# Designing a nanobody against daunorubicin C-13 ketoreductase

This site on daunorubicin C-13 ketoreductase poses a problem of mixed chemistry. Aromatic rings and glycine-rich loops lie among acidic and basic side chains, so a binder must cover nonpolar surface while giving nearby charges suitable partners.

Target sequence: MRVFITGSADGLGRATAATLLGDGHDVIVHARSTERLAAVRDLLDRGATGVTGDLADPGAVRSVADQVNQGGPVDAVIHNAGVLDSPDVMSVNVVAPYLLTALIGQPRRLVYLSSGMHRGGRADVSRVRGGGSYSDSKLLVTTLALAVARRWPGTTSNAVDPGWVPTRMGGPGAPDDLRLGHLTQEWLATGDDRRAATTGGYWFHQRQQEPHPAAKDKEFQDDLLTELADLTGTRLD

Starting nanobody (VHH): QVQLVESGGGLVQAGGSLRLSCAASGFSIEYANAAWYRQAPGKEREWVAAILSEGDPTKYADSVKGRFTISRDNAKNTVYLQMNSLKPEDTAVYYCYVLGDRKYWGQGTQVTVSA

Structure prediction before any mutation:
């Protein structure tokens, strides 16, 4: 399969890319800059394709979509990029996945990285414009995943909580197994198991769980898509 | 004002017990992950125990498993570490850590276990 993974220069994204490349898939890695792509030179030497763009910048996000599309259709996209304590939290965690979803040629499988902290998010779509927290961003990206599942019946779309894993974001000594932290994304994106063909799910370590109720609310989903379309000038259709 | 404040450290004899508290103010711990770390003199800071907001709720480093218990009281916005059967090698500064919308660290509390 041909798989695009955002934020794949380190952490879970890099581990996901390395695993899928080792499984014989065509992997497109993403870094915020050409300098950051050096962190995955070993993967590029093994045949991965590199694309660059700062996901905090909508113009750069459109360029990332163009770079991905120039290489032909993708079978799956893993929206892995995220930031925690940053003024760019909404741009990177919500707006960029939305734009990439709208602009990349429609894949068969979509995976969005969420977090258990999404349950503490506020059900307020206006937060995409500013003043949103990390928890808000993860509620909204989970809502996006479920909205896409409803809007695109030919595409599976799922949200994944990777757990608290030992990455730069999670910190050294974080208690969850790093391998379990990226296993669900790979399985949803490329697995041939019947359960991996599920859509509209929220997952933790290959187990489906109930998300925050707002993420499942059709009206909240539609409000989010409207807000993002107005904000970006780009519709999901 | 946003902070984490640890308390409950002190001097204790080997085999004894201490209970550490970590009180959060200025933010809620309800959907956050929390952990205790420790740093012995001349050593790097190491993870001790974690309590997650969901999934498998508690985890422990092998060196403390069965002796230490992490817990939380969301109504009091506080994380605890019950330390039993203490050993001299448990001597360290113990730090509370909360991973919420930001990374929060406490100032640390000294635990000294005498032989």
């Amino acid at each position: 399969m041909r798989v695009f993974i955002t934020g794949s220069a380190d952490g879970l994204g890099r581990a996901t890319a390395a695993t899928l490349l080792g499984d014989g898939h065509d992997v497109i890695v993403h870094a915020r800059s050409t300098e950051r792509l050096a962190a995955v030179r070993d993967l590029l030497d093994r045949g991965a394709t590199g694309v660059t763009g700062d996901l905090a910048d909508p113009g750069a996000v459109r360029s990332v979509a163009d770079q991905v599309n120039q290489g032909g259709p993708v079978d799956a996209v893993i929206h892995n990029a995220g930031v925690l304590d940053s003024p760019d939290v909404m741009s990177v965690n919500v707006v960029a996945p939305y734009l990439l979803t709208a602009l990349i040629g429609q894949p068969r499988r979509l995976v969005y990285l969420s977090s258990g902290m999404h349950r503490g998010g506020r059900a307020d779509v206006s937060r995409v414009r500013g003043g949103g927290s990390y928890s808000d961003s993860k509620l909204l990206v989970t809502t996006l995943a479920l909205a896409v599942a409803r809007r695109w019946p030919g595409t599976t779309s799922n949200a994944v909580d990777p757990g608290w894993v030992p990455t730069r974001m999670g910190g050294p000594g974080a208690p969850d197994d790093l391998r379990l932290g990226h296993l669900t994304q790979e399985w949803l994106a490329t697995g041939d198991d019947r359960r991996a063909a599920t859509t509209g799910g929220y997952w933790f370590h290959q187990r489906q769980q109930e998300p925050h109720p707002a993420a499942k609310d059709k009206e909240f989903q539609d409000d989010l898509l409207t807000e993002l379309a107005d904000l970006t000038g780009t519709r999901l259709d | 004002q946003v902070q984490l404040v640890e308390s409950g450290g002190g001097l204790v004899q080997a085999g004894g017990s201490l209970r550490l508290s970590c009180a959060a103010s200025g933010f809620s711990i309800e959907y956050a992950n929390a952990a205790w770390y420790r740093q012995a003199p001349g050593k790097e800071r190491e993870w001790v125990a974690a309590i997650l907001s969901e999934g498998d709720p508690t985890k422990y480093a092998d060196s403390v498993k069965g002796r230490f218990t992490i817990s939380r009281d969301n109504a009091k916005n506080t994380v605890y570490l019950q330390m039993n059967s203490l050993k001299p090698e448990d001597t360290a500064v113990y730090y509370c850590y909360v991973l919420g919308d930001r990374k929060y660290w406490g100032q640390g509390t000294q635990v000294t276990v005498s032989a």

All structures and outcomes here are computed predictions, and none comes from an assay. Residues are numbered sequentially along each chain, without an antibody numbering scheme. Each design mutates the template, meaning the best binder so far, and is compared with it.

## The CDR3 and CDR2 contacts

Problem: Binder G100, in CDR3, only grazes target L84 and M117. Does G100H show enhanced predicted affinity over the template?

Solution: No, it is greatly diminished, and the model finds no reliable binding arrangement. The imidazole ring may need more room than is available, or the loop may depend on glycine's flexibility.

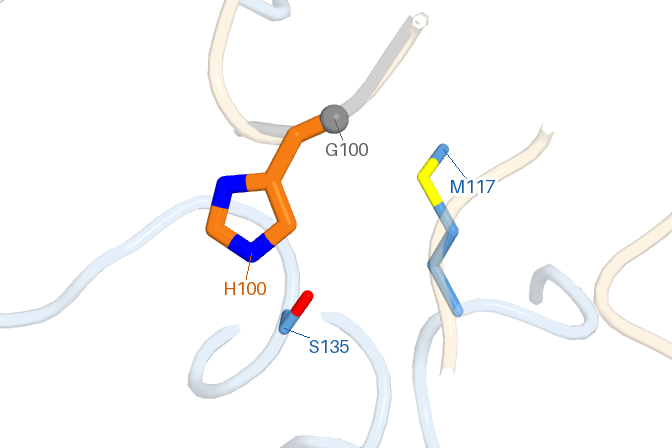
G100H near target M117 and S135, with the old side chain in gray, the new one in orange and target residues in blue. Here and below, any dashes link polar atoms that lie close in one sampled model; a bond that most other predictions lack is treated as absent in the text.

Problem: Binder L52 rests against target W164, G100 skims target L84 and M117, and R102 forms a salt bridge with target D85. How does L52W/G100D/R102K alter predicted recognition?

Solution: Recognition worsens sharply, with no dependable complex to inspect. Replacing the glycine is again suspect, but the bulky tryptophan or the altered salt-bridge partner could also contribute.

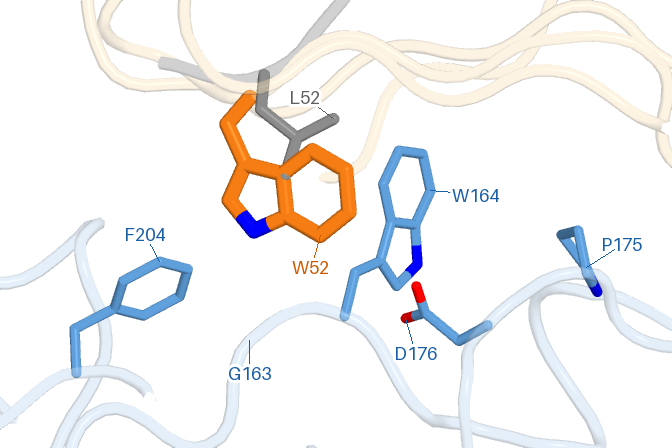
L52W with target G163, W164, P175, D176 and F204.

Problem: Binder K59 touches target P175, Y97 lies against target W164, and R102 pairs with target D85. How would predicted binding shift with K59E/Y97K/R102V?

Solution: It would likely weaken greatly, and the binder cannot be placed with confidence. The design reverses a charge, trades an aromatic contact for a charged chain and removes a salt bridge, so no single cause can be assigned.

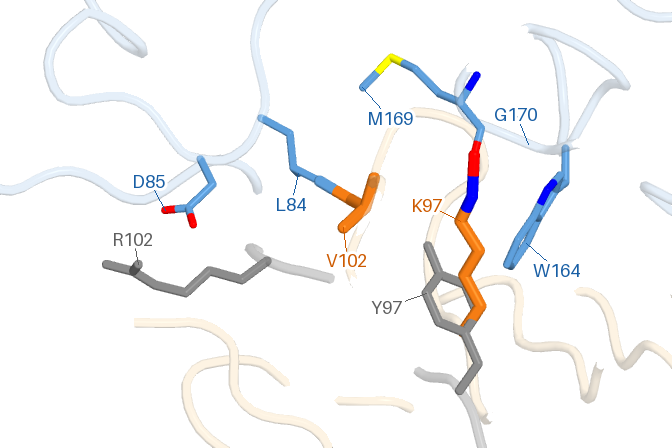
Y97K and R102V with target L84, D85, W164, M169 and G170.

## The rim and the surroundings of target W164

Problem: Binder G55, in CDR2, makes no lasting contact with the target. Is predicted binding enhanced by G55I?

Solution: No, it is diminished. I55 reaches target Q209, while binder S53 and E54 gain contacts with target G116 and D161, respectively. However, binder D101 loses its contact with target Y134. A hydrocarbon may be a poor match for this polar rim, and pressing E54 against another acid may also cost something.

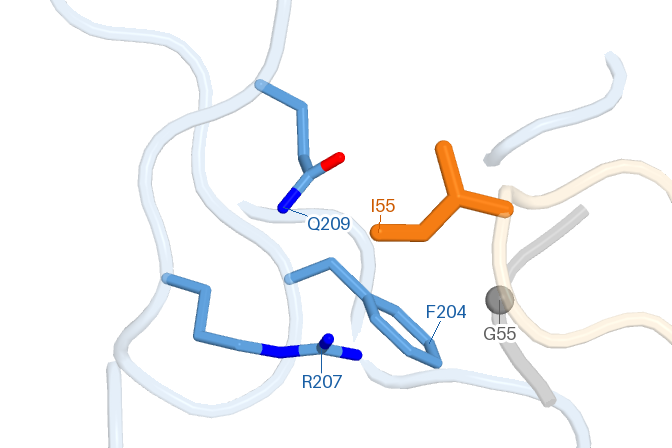
G55I with target F204, R207 and Q209.

Problem: Binder A35 and L52 both touch target W164. Binder D101 sits against target S133 and Y134 and hydrogen-bonds to target S135, including its backbone. Imagine a binder differing only by A35L/L52V/D101T: how would its predicted affinity compare?

Solution: It would be far lower than the template's, and no trustworthy arrangement emerges. Reshaping the surface against the tryptophan and removing a hydrogen-bonding carboxylate are both plausible causes.

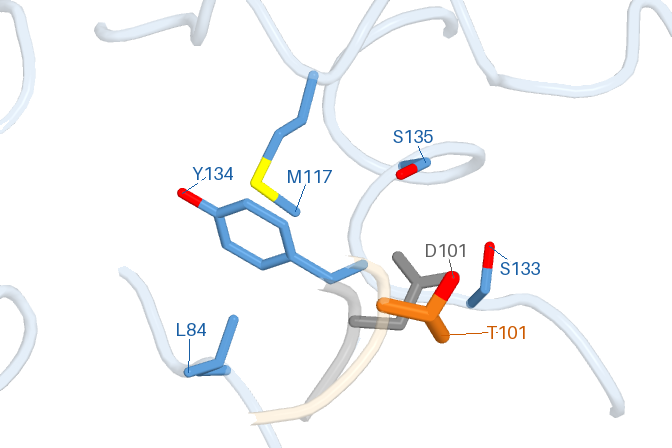
D101T, laid onto the earlier design's pose, with target L84, M117, S133, Y134 and S135.

Problem: Binder G100 is only in glancing contact with target L84 and M117. On predicted binding, should I prioritize G100I?

Solution: No, deprioritize it, because predicted binding falls. I100 merely brushes target M117 and S135. Binder L99 gains contacts with target L84 and M117, and D101 gains a hydrogen bond to the backbone of target Y134, so the contacts do not explain the decline. Alongside the histidine result, it suggests that the loop prefers glycine's backbone freedom.

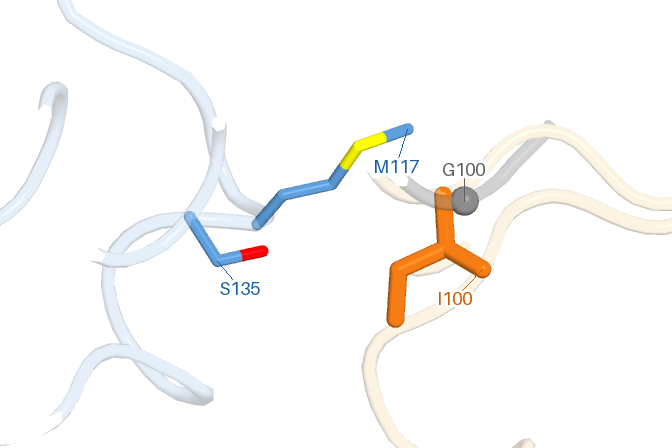
G100I with target M117 and S135.

Problem: Binder Y31 lies against target R119 and G120, A34 just reaches target W164, and L99 rests on that same ring. Does Y31W/A34W/L99H show enhanced predicted affinity?

Solution: No, it is greatly diminished, and the model settles on no credible complex. The added tryptophans may crowd CDR1, and histidine puts a polar ring in place of a hydrophobic contact. Their effects cannot be separated.

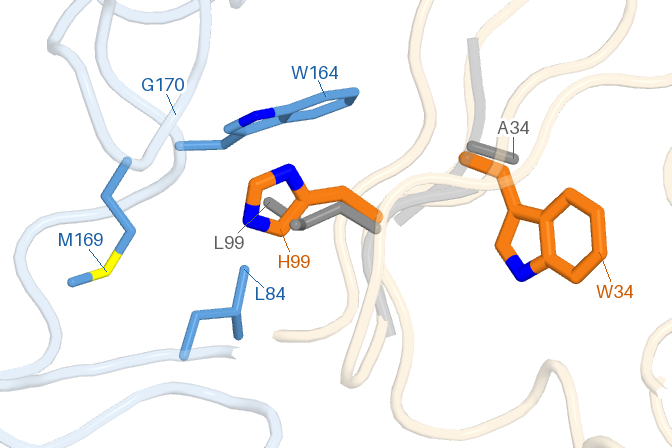
L99H and A34W with target L84, W164, M169 and G170.

## The target's loops opposite CDR2 and CDR3

Problem: Binder L52 touches target W164, G55 has no stable partner, and R102 is salt-bridged to target D85. How does L52Q/G55E/R102S alter predicted recognition?

Solution: Recognition improves, and this design becomes the template. Q52 keeps the contact with target W164 and adds a hydrogen bond to target D176. E55 touches target F204 and forms a salt bridge with target R207, while S102 holds target D85 through a hydrogen bond in place of the salt bridge.

Matching polar groups to polar partners probably helps, and an acid at position 55 can pair with a charge as isoleucine cannot. Still, the mutations arrive together, so none earns individual credit.

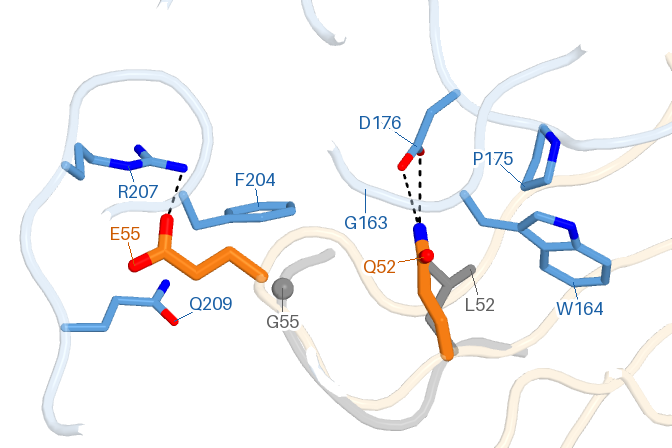
L52Q and G55E with target G163, W164, P175, D176, F204, R207 and Q209.

Problem: In the new template, binder L99 contacts target W164 and G170. How would predicted binding shift with L99G?

Solution: It would likely weaken greatly, leaving no reliable placement of the binder. Removing the leucine probably opens a gap beside the tryptophan and may loosen CDR3, which would now carry consecutive glycines.

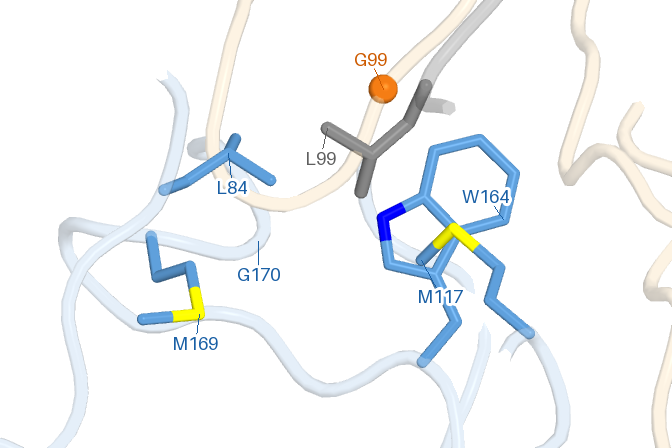
L99G, laid onto the earlier design's pose, with target L84, M117, W164, M169 and G170.

Problem: Binder P57, in CDR2, has no consistent contact with the target. Is predicted binding enhanced by P57I?

Solution: Yes, it is enhanced, and P57I joins L52Q/G55E/R102S in the template. I57 settles against target F204. Binder S53 gains a contact with target G116, and E54 gains a hydrogen bond to target Y202. Isoleucine probably suits the nonpolar phenyl ring, and releasing proline's backbone constraint may help the loop fit.

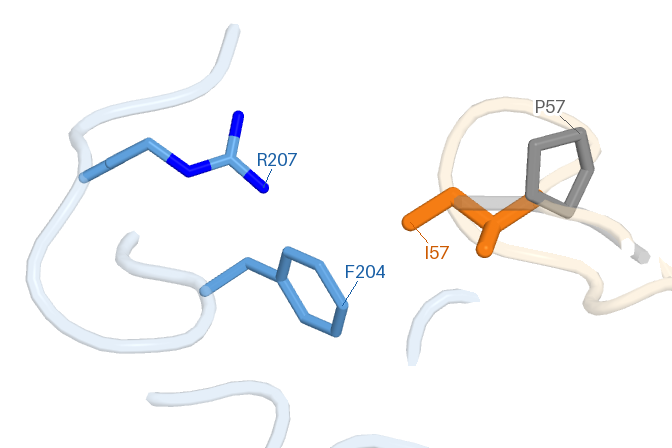
P57I with target F204 and R207.

## The aromatic contacts and the pocket at target S135

Problem: Binder I57 touches target F204, and Y97 touches target W164. Binder D101 lies against target S133 and Y134 and hydrogen-bonds to target S135. Imagine a binder differing only by I57L/Y97F/D101R: how would its predicted affinity compare?

Solution: It would be far lower than the template's. L57 and F97 keep their aromatic partners, but R101 touches only target S133, without the hydrogen bonds. Binder K59 loses a salt bridge with target D176, and S102 fits less closely against target D85. New contacts from binder Q52 to target F204 and from L99 to target L84 and M117 do not compensate. The charge reversal is the likeliest cause, although it is not tested alone.

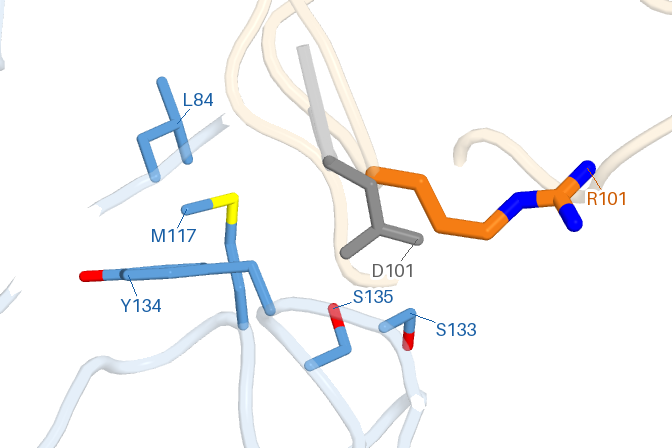
D101R with target L84, M117, S133, Y134 and S135.

Problem: Binder N33, in CDR1, rests against target W164. On predicted binding, should I prioritize N33V?

Solution: No, deprioritize it, as binding is expected to fall. V33 still touches the ring, but binder Y37 loses target G173, S53 loses target G116, and K59 loses its salt bridge with target D176. The branched side chain may nudge the binder out of register.

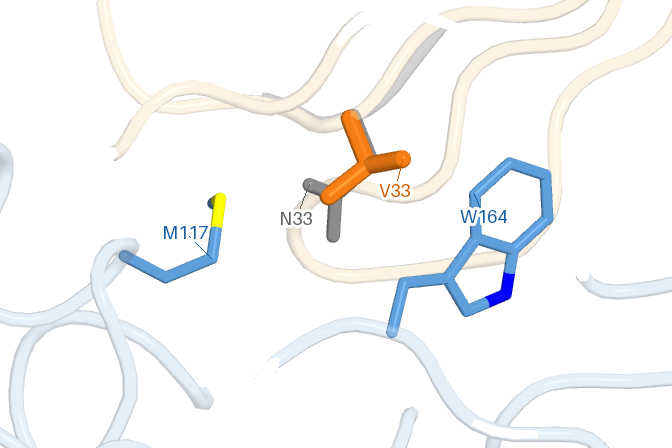
N33V with target M117 and W164.

Problem: Binder E54 forms a salt bridge with target R119, hydrogen-bonds to target Y202, touches target F204 and lies near the like charge of target D161. Binder Y97 meets target W164, and D101 is held at target S133, Y134 and S135. Does E54K/Y97I/D101Q show enhanced predicted affinity?

Solution: No, it is greatly diminished, with no convincing bound arrangement. Lysine might suit target D161 but would be expected to repel target R119. The design also gives up an aromatic ring and the carboxylate at position 101, so the cause remains open.

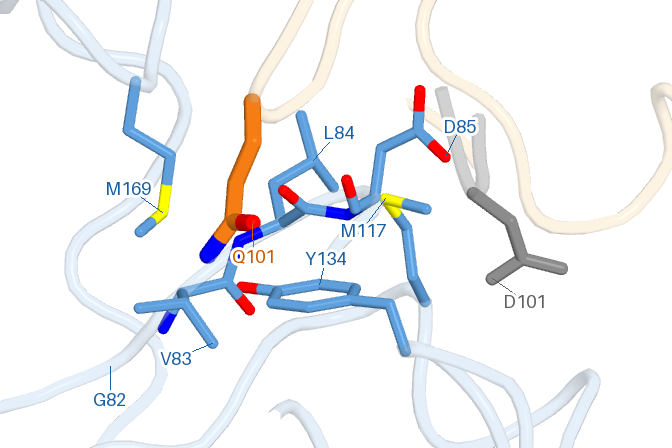
D101Q, laid onto the earlier design's pose, with target G82, V83, L84, D85, M117, Y134 and M169.

Problem: Binder A35 presents its methyl group to target W164. How does A35I alter predicted recognition?

Solution: Recognition worsens. I35 touches target W164 and G173, while binder I57 gains target P175 and L99 gains target L84. In exchange, binder Y37, A50 and S53 lose their contacts with target G173, P175 and G116, respectively. The extra bulk probably displaces neighboring contacts, which would also fit the earlier design containing A35L.

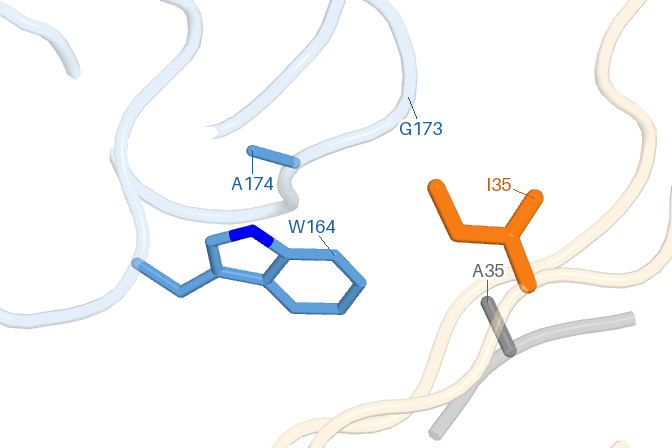
A35I with target W164, G173 and A174.

## What this target wants from a binder

The best design carries L52Q/G55E/P57I/R102S. It is predicted to bind better than the starting nanobody, with moderate confidence in the modelled interface.

Final sequence: QVQLVESGGGLVQAGGSLRLSCAASGFSIEYANAAWYRQAPGKEREWVAAIQSEEDITKYADSVKGRFTISRDNAKNTVYLQMNSLKPEDTAVYYCYVLGDSKYWGQGTQVTVSA

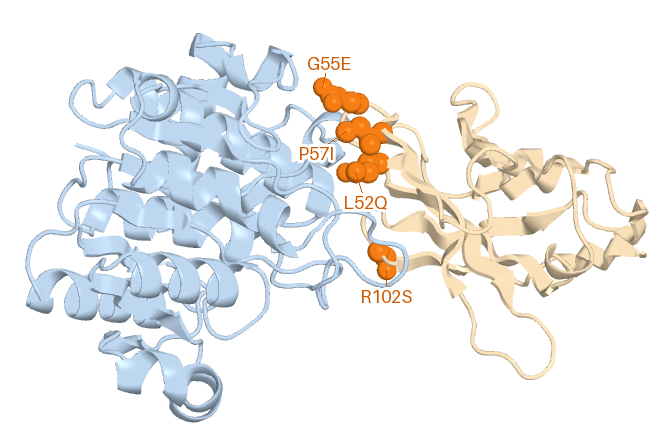
The final complex, with the target in pale blue, the binder in pale orange and side chains that differ from the start as orange spheres.

The predictions favor a close fit around target W164, supplied by binder N33, A35, A50, Q52, Y97 and L99. Single mutations support keeping asparagine at 33, a small side chain at 35 and leucine's bulk at 99. Binder Y37 and W47 meet target G173 nearby, and Y31 covers target R119 and G120.

In CDR2, they favor hydrophobic I57 against target F204, surrounded by polar partners: binder Q52 and K59 for target D176, E54 for target R119 and Y202, and E55 for target R207 and Q209. In CDR3, they favor glycine at 100, aspartate at 101 for target S135, and K103 against target L84 and the R168 backbone. Serine at 102 serves as a partner for target D85. The evidence for binder positions 52, 54, 59, 97, 101 and 102, and for the acid at 55, comes only from combined mutations.

The predictions argue against replacing binder G100, enlarging A35, stripping L99, or placing valine at 33 or isoleucine at 55. More tentatively, they discourage reversing the charges at binder positions 54, 59 and 101.